# Nanobody mutations against a Vibrio PTS sugar transporter subunit IIA

This site on subunit IIA of a Vibrio PTS sugar transporter mixes grease with positive charge. The target's Ile47, Met48 and Met51 form a hydrophobic helical patch, while Arg17, Lys24, Lys27, Lys45 and Lys52 lie around it. A binder has to cover the patch while accommodating those charges. All structures and outcomes here are predictions from modeled interfaces, not measurements.

Target sequence: MKTDEVIVKDVAGLHARPASLLVKSAKKFDADVFLEYDNKKANAKSIMALMKLGVKGGGKVTIWADGADEDVAVSEIVKSISSNFK

Starting nanobody: QVQLVESGGGVVQTGDSLMLSCTVSGHISGDYLVGWFRQTPRKQREFVAAILVSLGKTIYGNSVKGRFTVSRDNAKNMVYLRMNSLKPEDTAVYFCAVLIGEVGDAEEPEDYKYWGQGTQVTVSS

This is the structural model for those sequences.
């Protein structure tokens, strides 16, 4: 299992468009991928779970990945979030 | 069995408004997302909008953001797509669909389990 932390820079938070882009990114990996925010954990491959998580702008999220490609998964997802999906 | 029926399609002029309805019948365990897609001949289905029925949270495609509004009436098991400032480019068959399960992307048609038959919207110049 691999973990890392990142801050969501978008003022609107991890809202609908960033959440959809995050799902697309997470689905590329075989590892299980989760986001944790405000003591809640959401499957990063689930748009419904990410919408329910409700990450606000400036919020700190923990990325968890567990699987064969866990290191790449965490690295790429942190990069995507920190770059605001650029 | 879950069945989806779209209604409200028709022919309108550029600049007009139109509201589509999607009736969701049957039993769905748990939460689900209702998505709207549209398709023209020779193109793949394009994501239009979606709503998480439990919380009313919405997602919009870039081409319709600011013009279209998706909403719900959970008591009637209905989801609506209100389309304002219609353009000829909005001409398409519009489908509603249901996404369920623990994995899925709102913008990917392949992630939706149930689909309606579609309703034609034609916007004249």
């Amino acid at each position: 299992m691999k973990t890392d932390e990142v801050i969501v820079k978008d003022v609107a938070g991890l809202h609908a468009r960033p959440a959809s882009l995050l799902v697309k990114s997470a689905k590329k990996f075989d590892a299980d991928v989760f986001l944790e925010y405000d003591n809640k954990k959401a499957n990063a491959k689930s748009i419904m779970a990410l919408m329910k998580l409700g990450v606000k702008g400036g919020g700190k999220v923990t990325i968890w990945a567990d699987g064969a490609d866990e290191d790449v998964a965490v690295s790429e997802i942190v990069k995507s979030i920190s770059s605001n999906f650029k | 069995q879950v069945q989806l029926v779209e209604s409200g399609g028709g022919v309108v002029q550029t600049g007009d408004s139109l509201m589509l309805s999607c009736t969701v019948s049957g039993h769905i365990s748990g939460d689900y997302l209702v998505g709207w897609f549209r398709q023209t001949p020779r193109k793949q289905r394009e994501f239009v909008a979606a709503i998480l029925v439990s919380l009313g949270k919405t997602i919009y495609g870039n081409s319709v953001k600011g013009r279209f509004t998706v909403s719900r009436d959970n008591a009637k098991n209905m989801v609506y797509l209100r389309m304002n400032s219609l353009k000829p480019e909005d001409t398409a068959v519009y489908f509603c669909a249901v996404l369920i399960g623990e994995v899925g992307d709102a913008e990917e048609p392949e992630d939706y389990k149930y689909w309606g038959q579609g309703t034609q919207v034609t916007v004249s110049s």

Numbering is sequential along each chain, with no antibody scheme. Mutations are always in the binder and are made on the running best, initially the starting nanobody.

## Trial 1: Leu33→Phe/Gly104→Asn

Following Leu33→Phe/Gly104→Asn, the complex shows impaired predicted binding. Binder Leu33 in CDR1 rests on target Met48, and Gly104 in CDR3 hydrogen-bonds backbone to backbone with target Lys45 and Ile47. The variant has no reliable pose. Added bulk could disturb either contact.

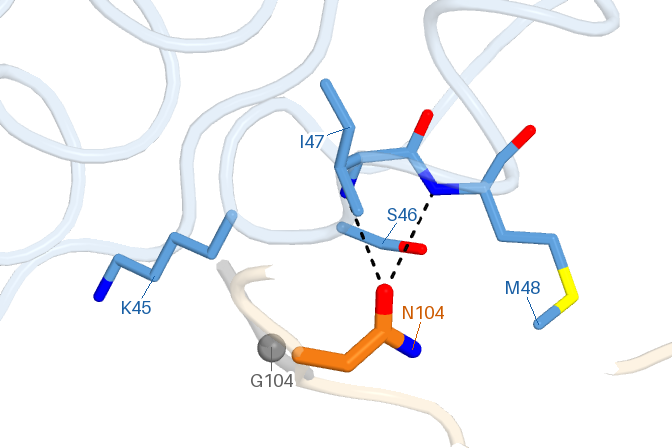
Gly104→Asn near target Lys45, Ser46, Ile47 and Met48, with the old side chain gray, the new one orange and target residues blue. Here and below, any dashes link polar atoms that lie close in one sampled model; some don't hold up in repeat predictions, and the text doesn't count them.

## Trial 2: Ser54→Tyr/Gly104→Arg

Ser54→Tyr/Gly104→Arg, compared with the running best, produces far looser predicted binding and no dependable pose. Binder Ser54 in CDR2 only grazes target Lys52. Arginine is the likelier culprit, bringing bulk and positive charge to a close backbone pairing among target lysines.

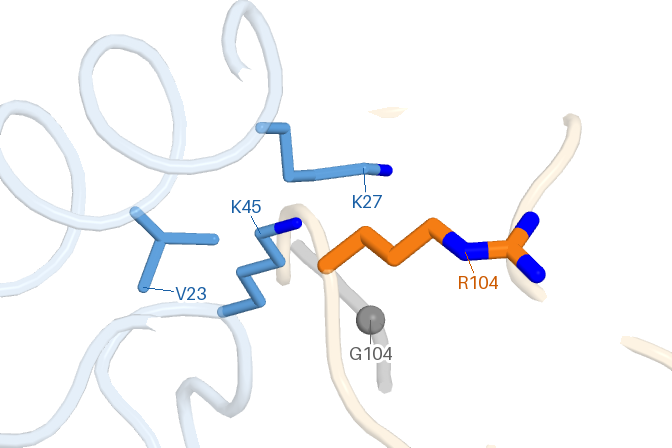
Gly104→Arg, overlaid on the earlier pose, with target Val23, Lys27 and Lys45.

## Trial 3: Leu52→Asp/Gly101→Glu/Ala106→Val

Modeled here is Leu52→Asp/Gly101→Glu/Ala106→Val, which appears to impair binding severely, leaving the pose uncertain. Binder Leu52 in CDR2 covers target Met48, Met51 and Lys52; in CDR3, Gly101 brushes target Met48 and Ala106 meets Ile47. Burying carboxylates against methionine is probably costly.

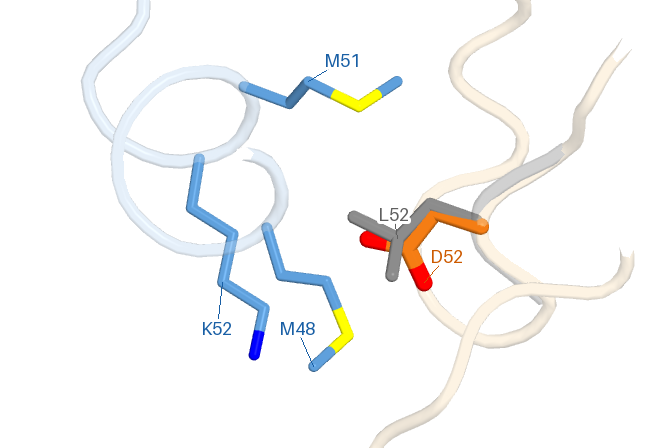
Leu52→Asp, overlaid on the earlier pose, with target Met48, Met51 and Lys52.

## Trial 4: Leu52→Trp/Leu55→Tyr/Gly104→Met

With Leu52→Trp/Leu55→Tyr/Gly104→Met engineered in, the binder is expected to be a much looser partner. No convincing pose emerges. Aromatic rings replace the CDR2 leucines that lie against target Lys52, and binder position 104 again gains a side chain, so crowding is plausible.

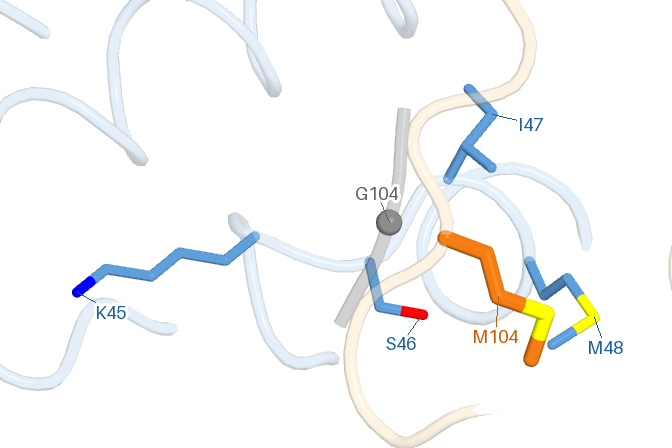
Gly104→Met, overlaid on the earlier pose, with target Lys45, Ser46, Ile47 and Met48.

## Trial 5: Leu52→Phe/Glu102→His

After Leu52→Phe/Glu102→His, predicted binding is greatly impaired and the pose unresolved. Binder Glu102 in CDR3 bonds to target Ser46 through its backbone, which histidine could also do. Suspicion falls on the rigid ring against the target methionines, though the lost negative charge may contribute.

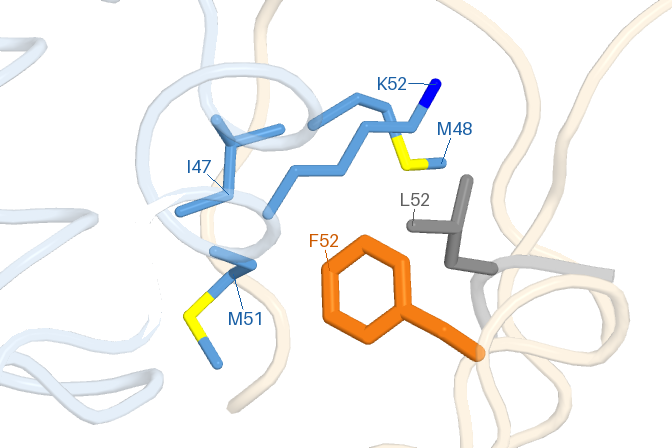
Leu52→Phe with target Ile47, Met48, Met51 and Lys52.

## Trial 6: Leu55→Glu/Asp105→Tyr

Leu55→Glu/Asp105→Tyr gives looser computed binding than the running best. Binder Glu55 still lies against target Lys52 but forms no salt bridge. In CDR3, Tyr105 spreads over target Ser20, Val23, Lys24 and Lys27, giving up aspartate's hydrogen bond to Ser20 and salt bridge to Lys24. Binder Glu107 also loses its bridge to that lysine. The extra packing apparently cannot repay these losses.

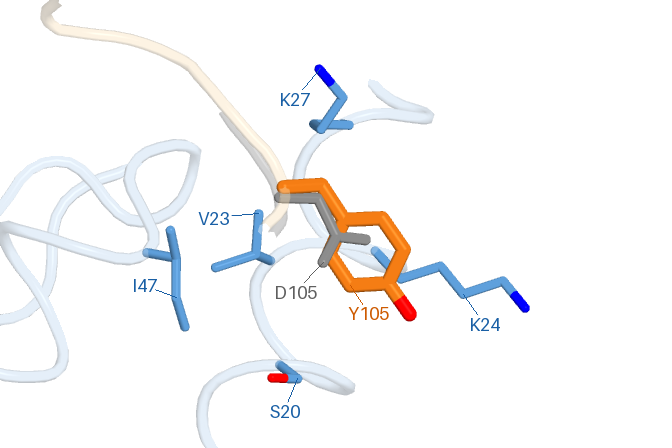
Asp105→Tyr with target Ser20, Val23, Lys24, Lys27 and Ile47.

## Trial 7: Leu52→Ile/Ile100→Thr/Val103→Lys

This model carries Leu52→Ile/Ile100→Thr/Val103→Lys and appears to bind better, becoming the running best. Binder Ile52 keeps target Met48 and Met51 but leaves Lys52. In CDR3, Thr100 skims target Met48 and Lys103 leans on Lys45, like their predecessors. Binder Asp105 loses its hydrogen bond to target Ser20, and Glu107 its salt bridge to Arg17. These contacts do not explain the gain.

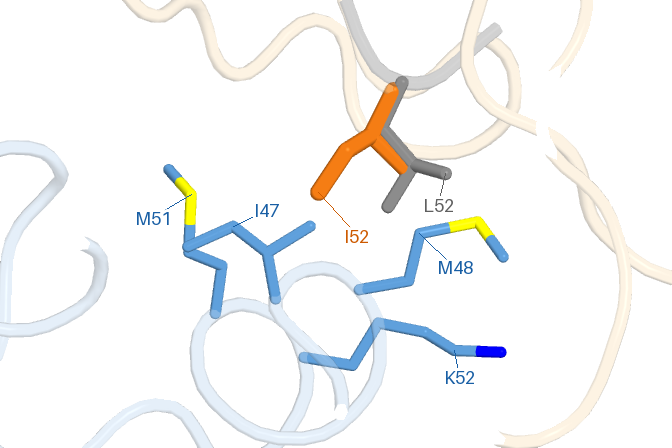
Leu52→Ile with target Ile47, Met48, Met51 and Lys52.

## Trial 8: Ile59→Tyr/Gly104→Tyr

If Ile59→Tyr/Gly104→Tyr is introduced, the target is predicted to find the binder a far looser partner, with no settled pose. Binder Ile59 in CDR2 sits against target Ala16, Ile47 and Met51. A ring may be too large there, or at the glycine's backbone pairing.

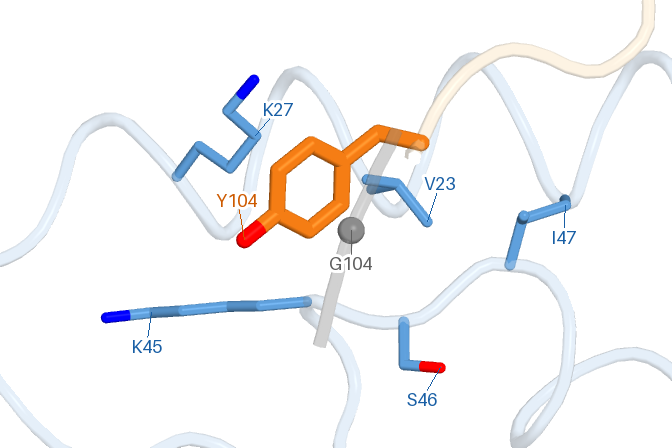
Gly104→Tyr with target Val23, Lys27, Lys45, Ser46 and Ile47.

## Trial 9: Asp31→Met/Glu107→Tyr

Following Asp31→Met/Glu107→Tyr, the complex shows improved predicted binding, and both mutations are carried forward. Binder Met31 in CDR1 gives up a salt bridge to target Lys52 but packs against it and Met48. Tyr107 trades a bridge to target Lys24 for packing on Ser20 and Ile47. Binder Asp105 regains its hydrogen bond to target Ser20, while Ile59 slips off target Ile47 and Lys103 off Lys45. Covering the hydrophobic patch seems worth more than these ion pairs.

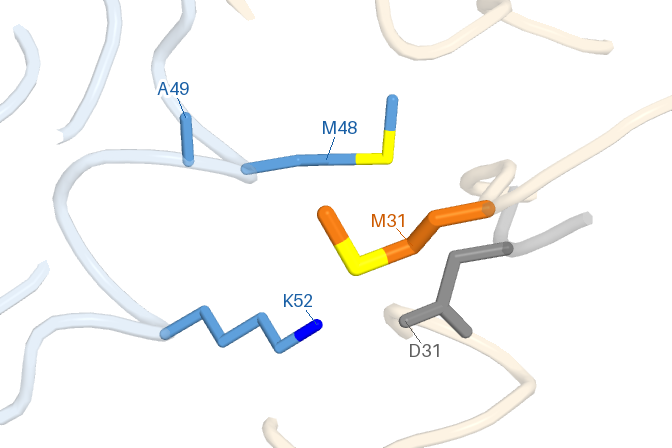
Asp31→Met with target Met48, Ala49 and Lys52.

## Trial 10: Gly101→Ser/Glu108→Arg

Gly101→Ser/Glu108→Arg, set against the running best, produces much weaker predicted binding without a trustworthy pose. Binder Gly101 lightly touches target Ser46 and Met48, and Glu108 in CDR3 grazes Lys24. The loop may need glycine's flexibility, or arginine may repel the lysine.

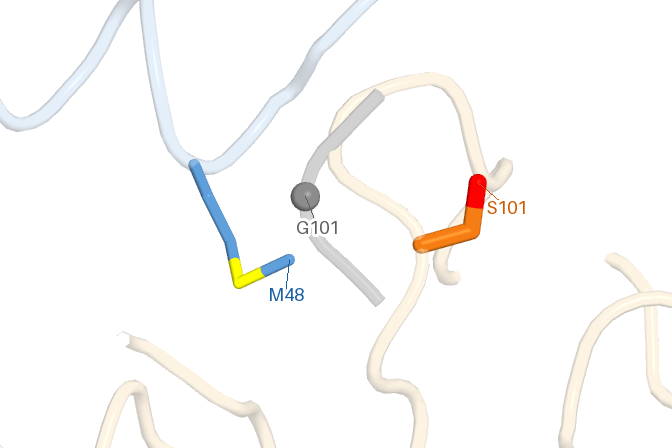
Gly101→Ser with target Met48.

## Trial 11: Met31→Trp/Tyr32→Trp/Gly101→Glu

Modeling Met31→Trp/Tyr32→Trp/Gly101→Glu suggests sharply impaired binding, and the binder cannot be placed reliably. All three positions border target Met48, though only Met31 packs firmly on it. The larger side chains may overfill this space.

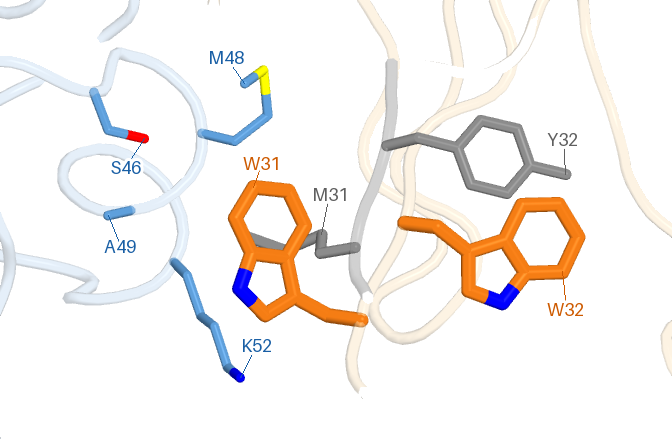
Met31→Trp/Tyr32→Trp with target Ser46, Met48, Ala49 and Lys52.

## Trial 12: Ile52→Gln/Gly101→Ser

With Ile52→Gln/Gly101→Ser built in, the binder is expected to hold far more loosely, and its pose is uncertain. Glutamine offers a polar amide where isoleucine covers target Met48 and Met51, a likely mismatch. Losing binder Gly101 could equally be responsible.

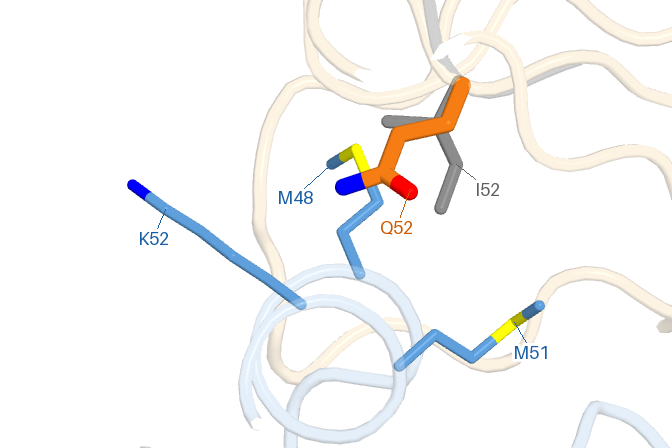
Ile52→Gln, overlaid on the earlier pose, with target Met48, Met51 and Lys52.

## Trial 13: Thr100→Gln/Tyr107→Lys/Glu108→Asp

After Thr100→Gln/Tyr107→Lys/Glu108→Asp, predicted binding is impaired. Binder Gln100 stays marginal to target Met48, while Lys107 abandons target Ile47 and just reaches Ser20. Binder Asp108 gains a salt bridge to target Lys27, but Asp105 loses its bonds to target Ser20 and Lys24. The new bridge apparently falls short of compensating.

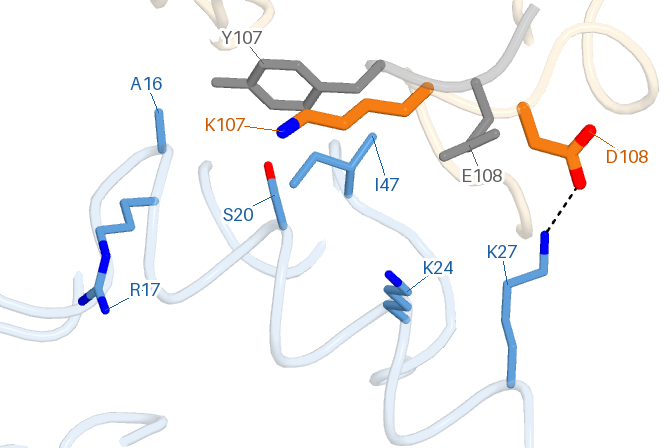
Tyr107→Lys/Glu108→Asp with target Ala16, Arg17, Ser20, Lys24, Lys27 and Ile47.

## Trial 14: Tyr32→Ser/Leu99→Phe/Gly104→Lys

Tyr32→Ser/Leu99→Phe/Gly104→Lys yields far looser computed binding than the running best, and no credible pose. Binder Tyr32 and Leu99 only brush target Met48, though they may support their loops. Lysine at binder position 104 plausibly disrupts the backbone pairing, as suspected for every replacement there.

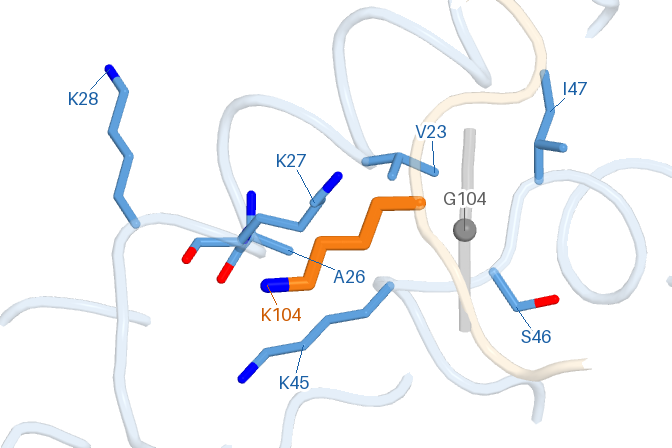
Gly104→Lys, overlaid on the earlier pose, with target Val23, Ala26, Lys27, Lys28, Lys45, Ser46 and Ile47.

## Trial 15: Met31→Asp/Ile52→Leu/Tyr107→Glu

Modeled next is Met31→Asp/Ile52→Leu/Tyr107→Glu, which appears to impair binding. These starting residues restore salt bridges from binder Asp31 to target Lys52 and from Glu107 to Lys24, but give up packing on target Met48 and Ile47 respectively. Binder Leu52 makes the same contacts as isoleucine, Ile59 regains target Ile47, and Glu107 replaces Asp105 in bonding target Ser20. Again, packing seems to outweigh these salt bridges.

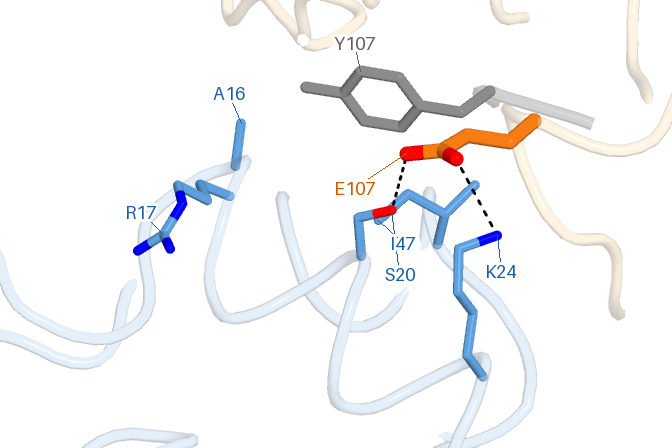
Tyr107→Glu with target Ala16, Arg17, Ser20, Lys24 and Ile47.

## Trial 16: Lys57→Gln/Lys103→Glu

If Lys57→Gln/Lys103→Glu is engineered in, the target is predicted to find a tighter partner, and this becomes the running best. Binder Gln57 in CDR2 keeps packing on target Met51 but loses lysine's hydrogen bond to its backbone. Glu103 settles against target Lys45, which Lys103 only grazed, and binder Glu108 gains a salt bridge to target Lys24. Shedding positive charge probably suits this basic surface.

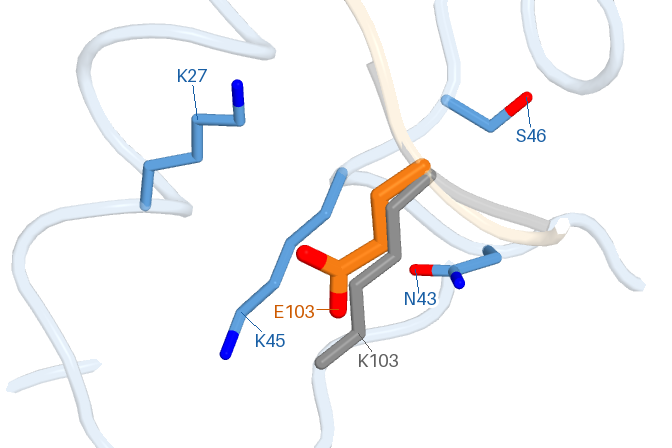
Lys103→Glu with target Lys27, Asn43, Lys45 and Ser46.

## Trial 17: Thr100→Lys/Tyr107→Val/Glu108→Gln

Following Thr100→Lys/Tyr107→Val/Glu108→Gln, predicted binding drops steeply and the pose becomes unreliable. Valine probably cannot span target Ala16, Ser20 and Ile47 as tyrosine does. Neutral Gln108 cannot salt-bridge target Lys24, and Lys100 adds charge near target Met48. Any of these could matter.

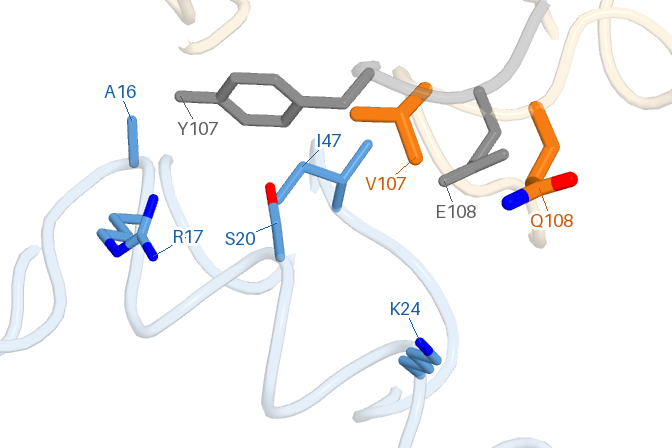
Tyr107→Val/Glu108→Gln with target Ala16, Arg17, Ser20, Lys24 and Ile47.

## Trial 18: Ile59→Thr/Asp105→Glu

Ile59→Thr/Asp105→Glu, compared with the running best, produces looser predicted binding. Binder Thr59 leaves target Met51 and only skims Ala16 and Arg17. The longer Glu105 still hydrogen-bonds target Ser20 and packs on Val23 and Lys24, but loses the salt bridge. The interface seems to shift: binder Ile52 leaves target Met48, Leu55 moves from target Lys52 to Met51, and Glu102 loses a backbone bond to target Asn43. New packing on target Ile47 and His15 apparently does not compensate.

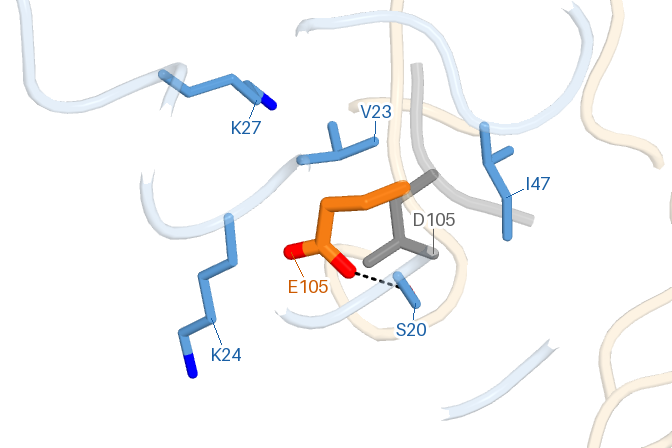
Asp105→Glu with target Ser20, Val23, Lys24, Lys27 and Ile47.

## The final design

The overall best comes from trial 16 and differs from the start by Asp31→Met/Leu52→Ile/Lys57→Gln/Ile100→Thr/Val103→Glu/Glu107→Tyr. It is predicted to bind far better, with a confidently modeled interface.

Final sequence: QVQLVESGGGVVQTGDSLMLSCTVSGHISGMYLVGWFRQTPRKQREFVAAIIVSLGQTIYGNSVKGRFTVSRDNAKNMVYLRMNSLKPEDTAVYFCAVLTGEEGDAYEPEDYKYWGQGTQVTVSS

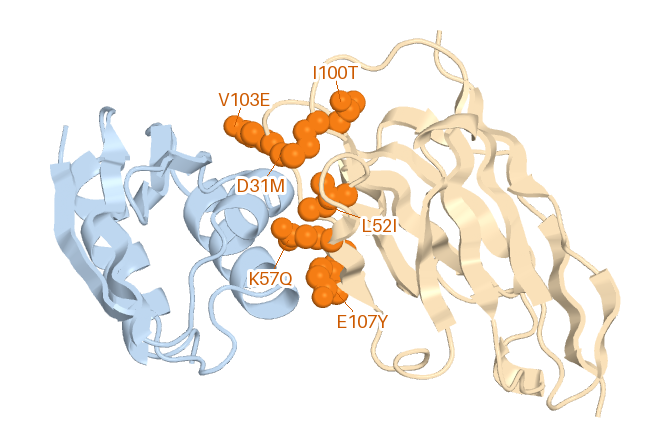
The whole final complex, target pale blue and binder pale orange, with side chains that differ from the start as orange spheres.

## What this target wants from a binder

Because mutations came in groups, preferences at single positions are inferences.

The predictions favor aliphatic side chains over target Met48 and Met51, supplied by binder Met31, Leu33, Ile52 and Ile59, with Leu55 against target Lys52. Binder position 52 accepts leucine or isoleucine, whereas variants with aromatic or polar residues there lose their pose. An aromatic ring does suit binder position 107, where tyrosine covers target Ala16, Ser20 and Ile47.

They also favor keeping binder Gly104, whose backbone pairs with target Lys45 and Ile47, and Gly101; every variant replacing either fares worse. Acidic CDR3 residues suit the basic rim: binder Glu103 against target Lys45, Asp105 at Ser20 and Lys24, Glu108 at Lys24, and Asp111 at Lys27.

The models argue against crowding target Met48, placing positive charge at binder positions 107 and 108, and trading hydrophobic coverage at 31 and 107 for salt bridges.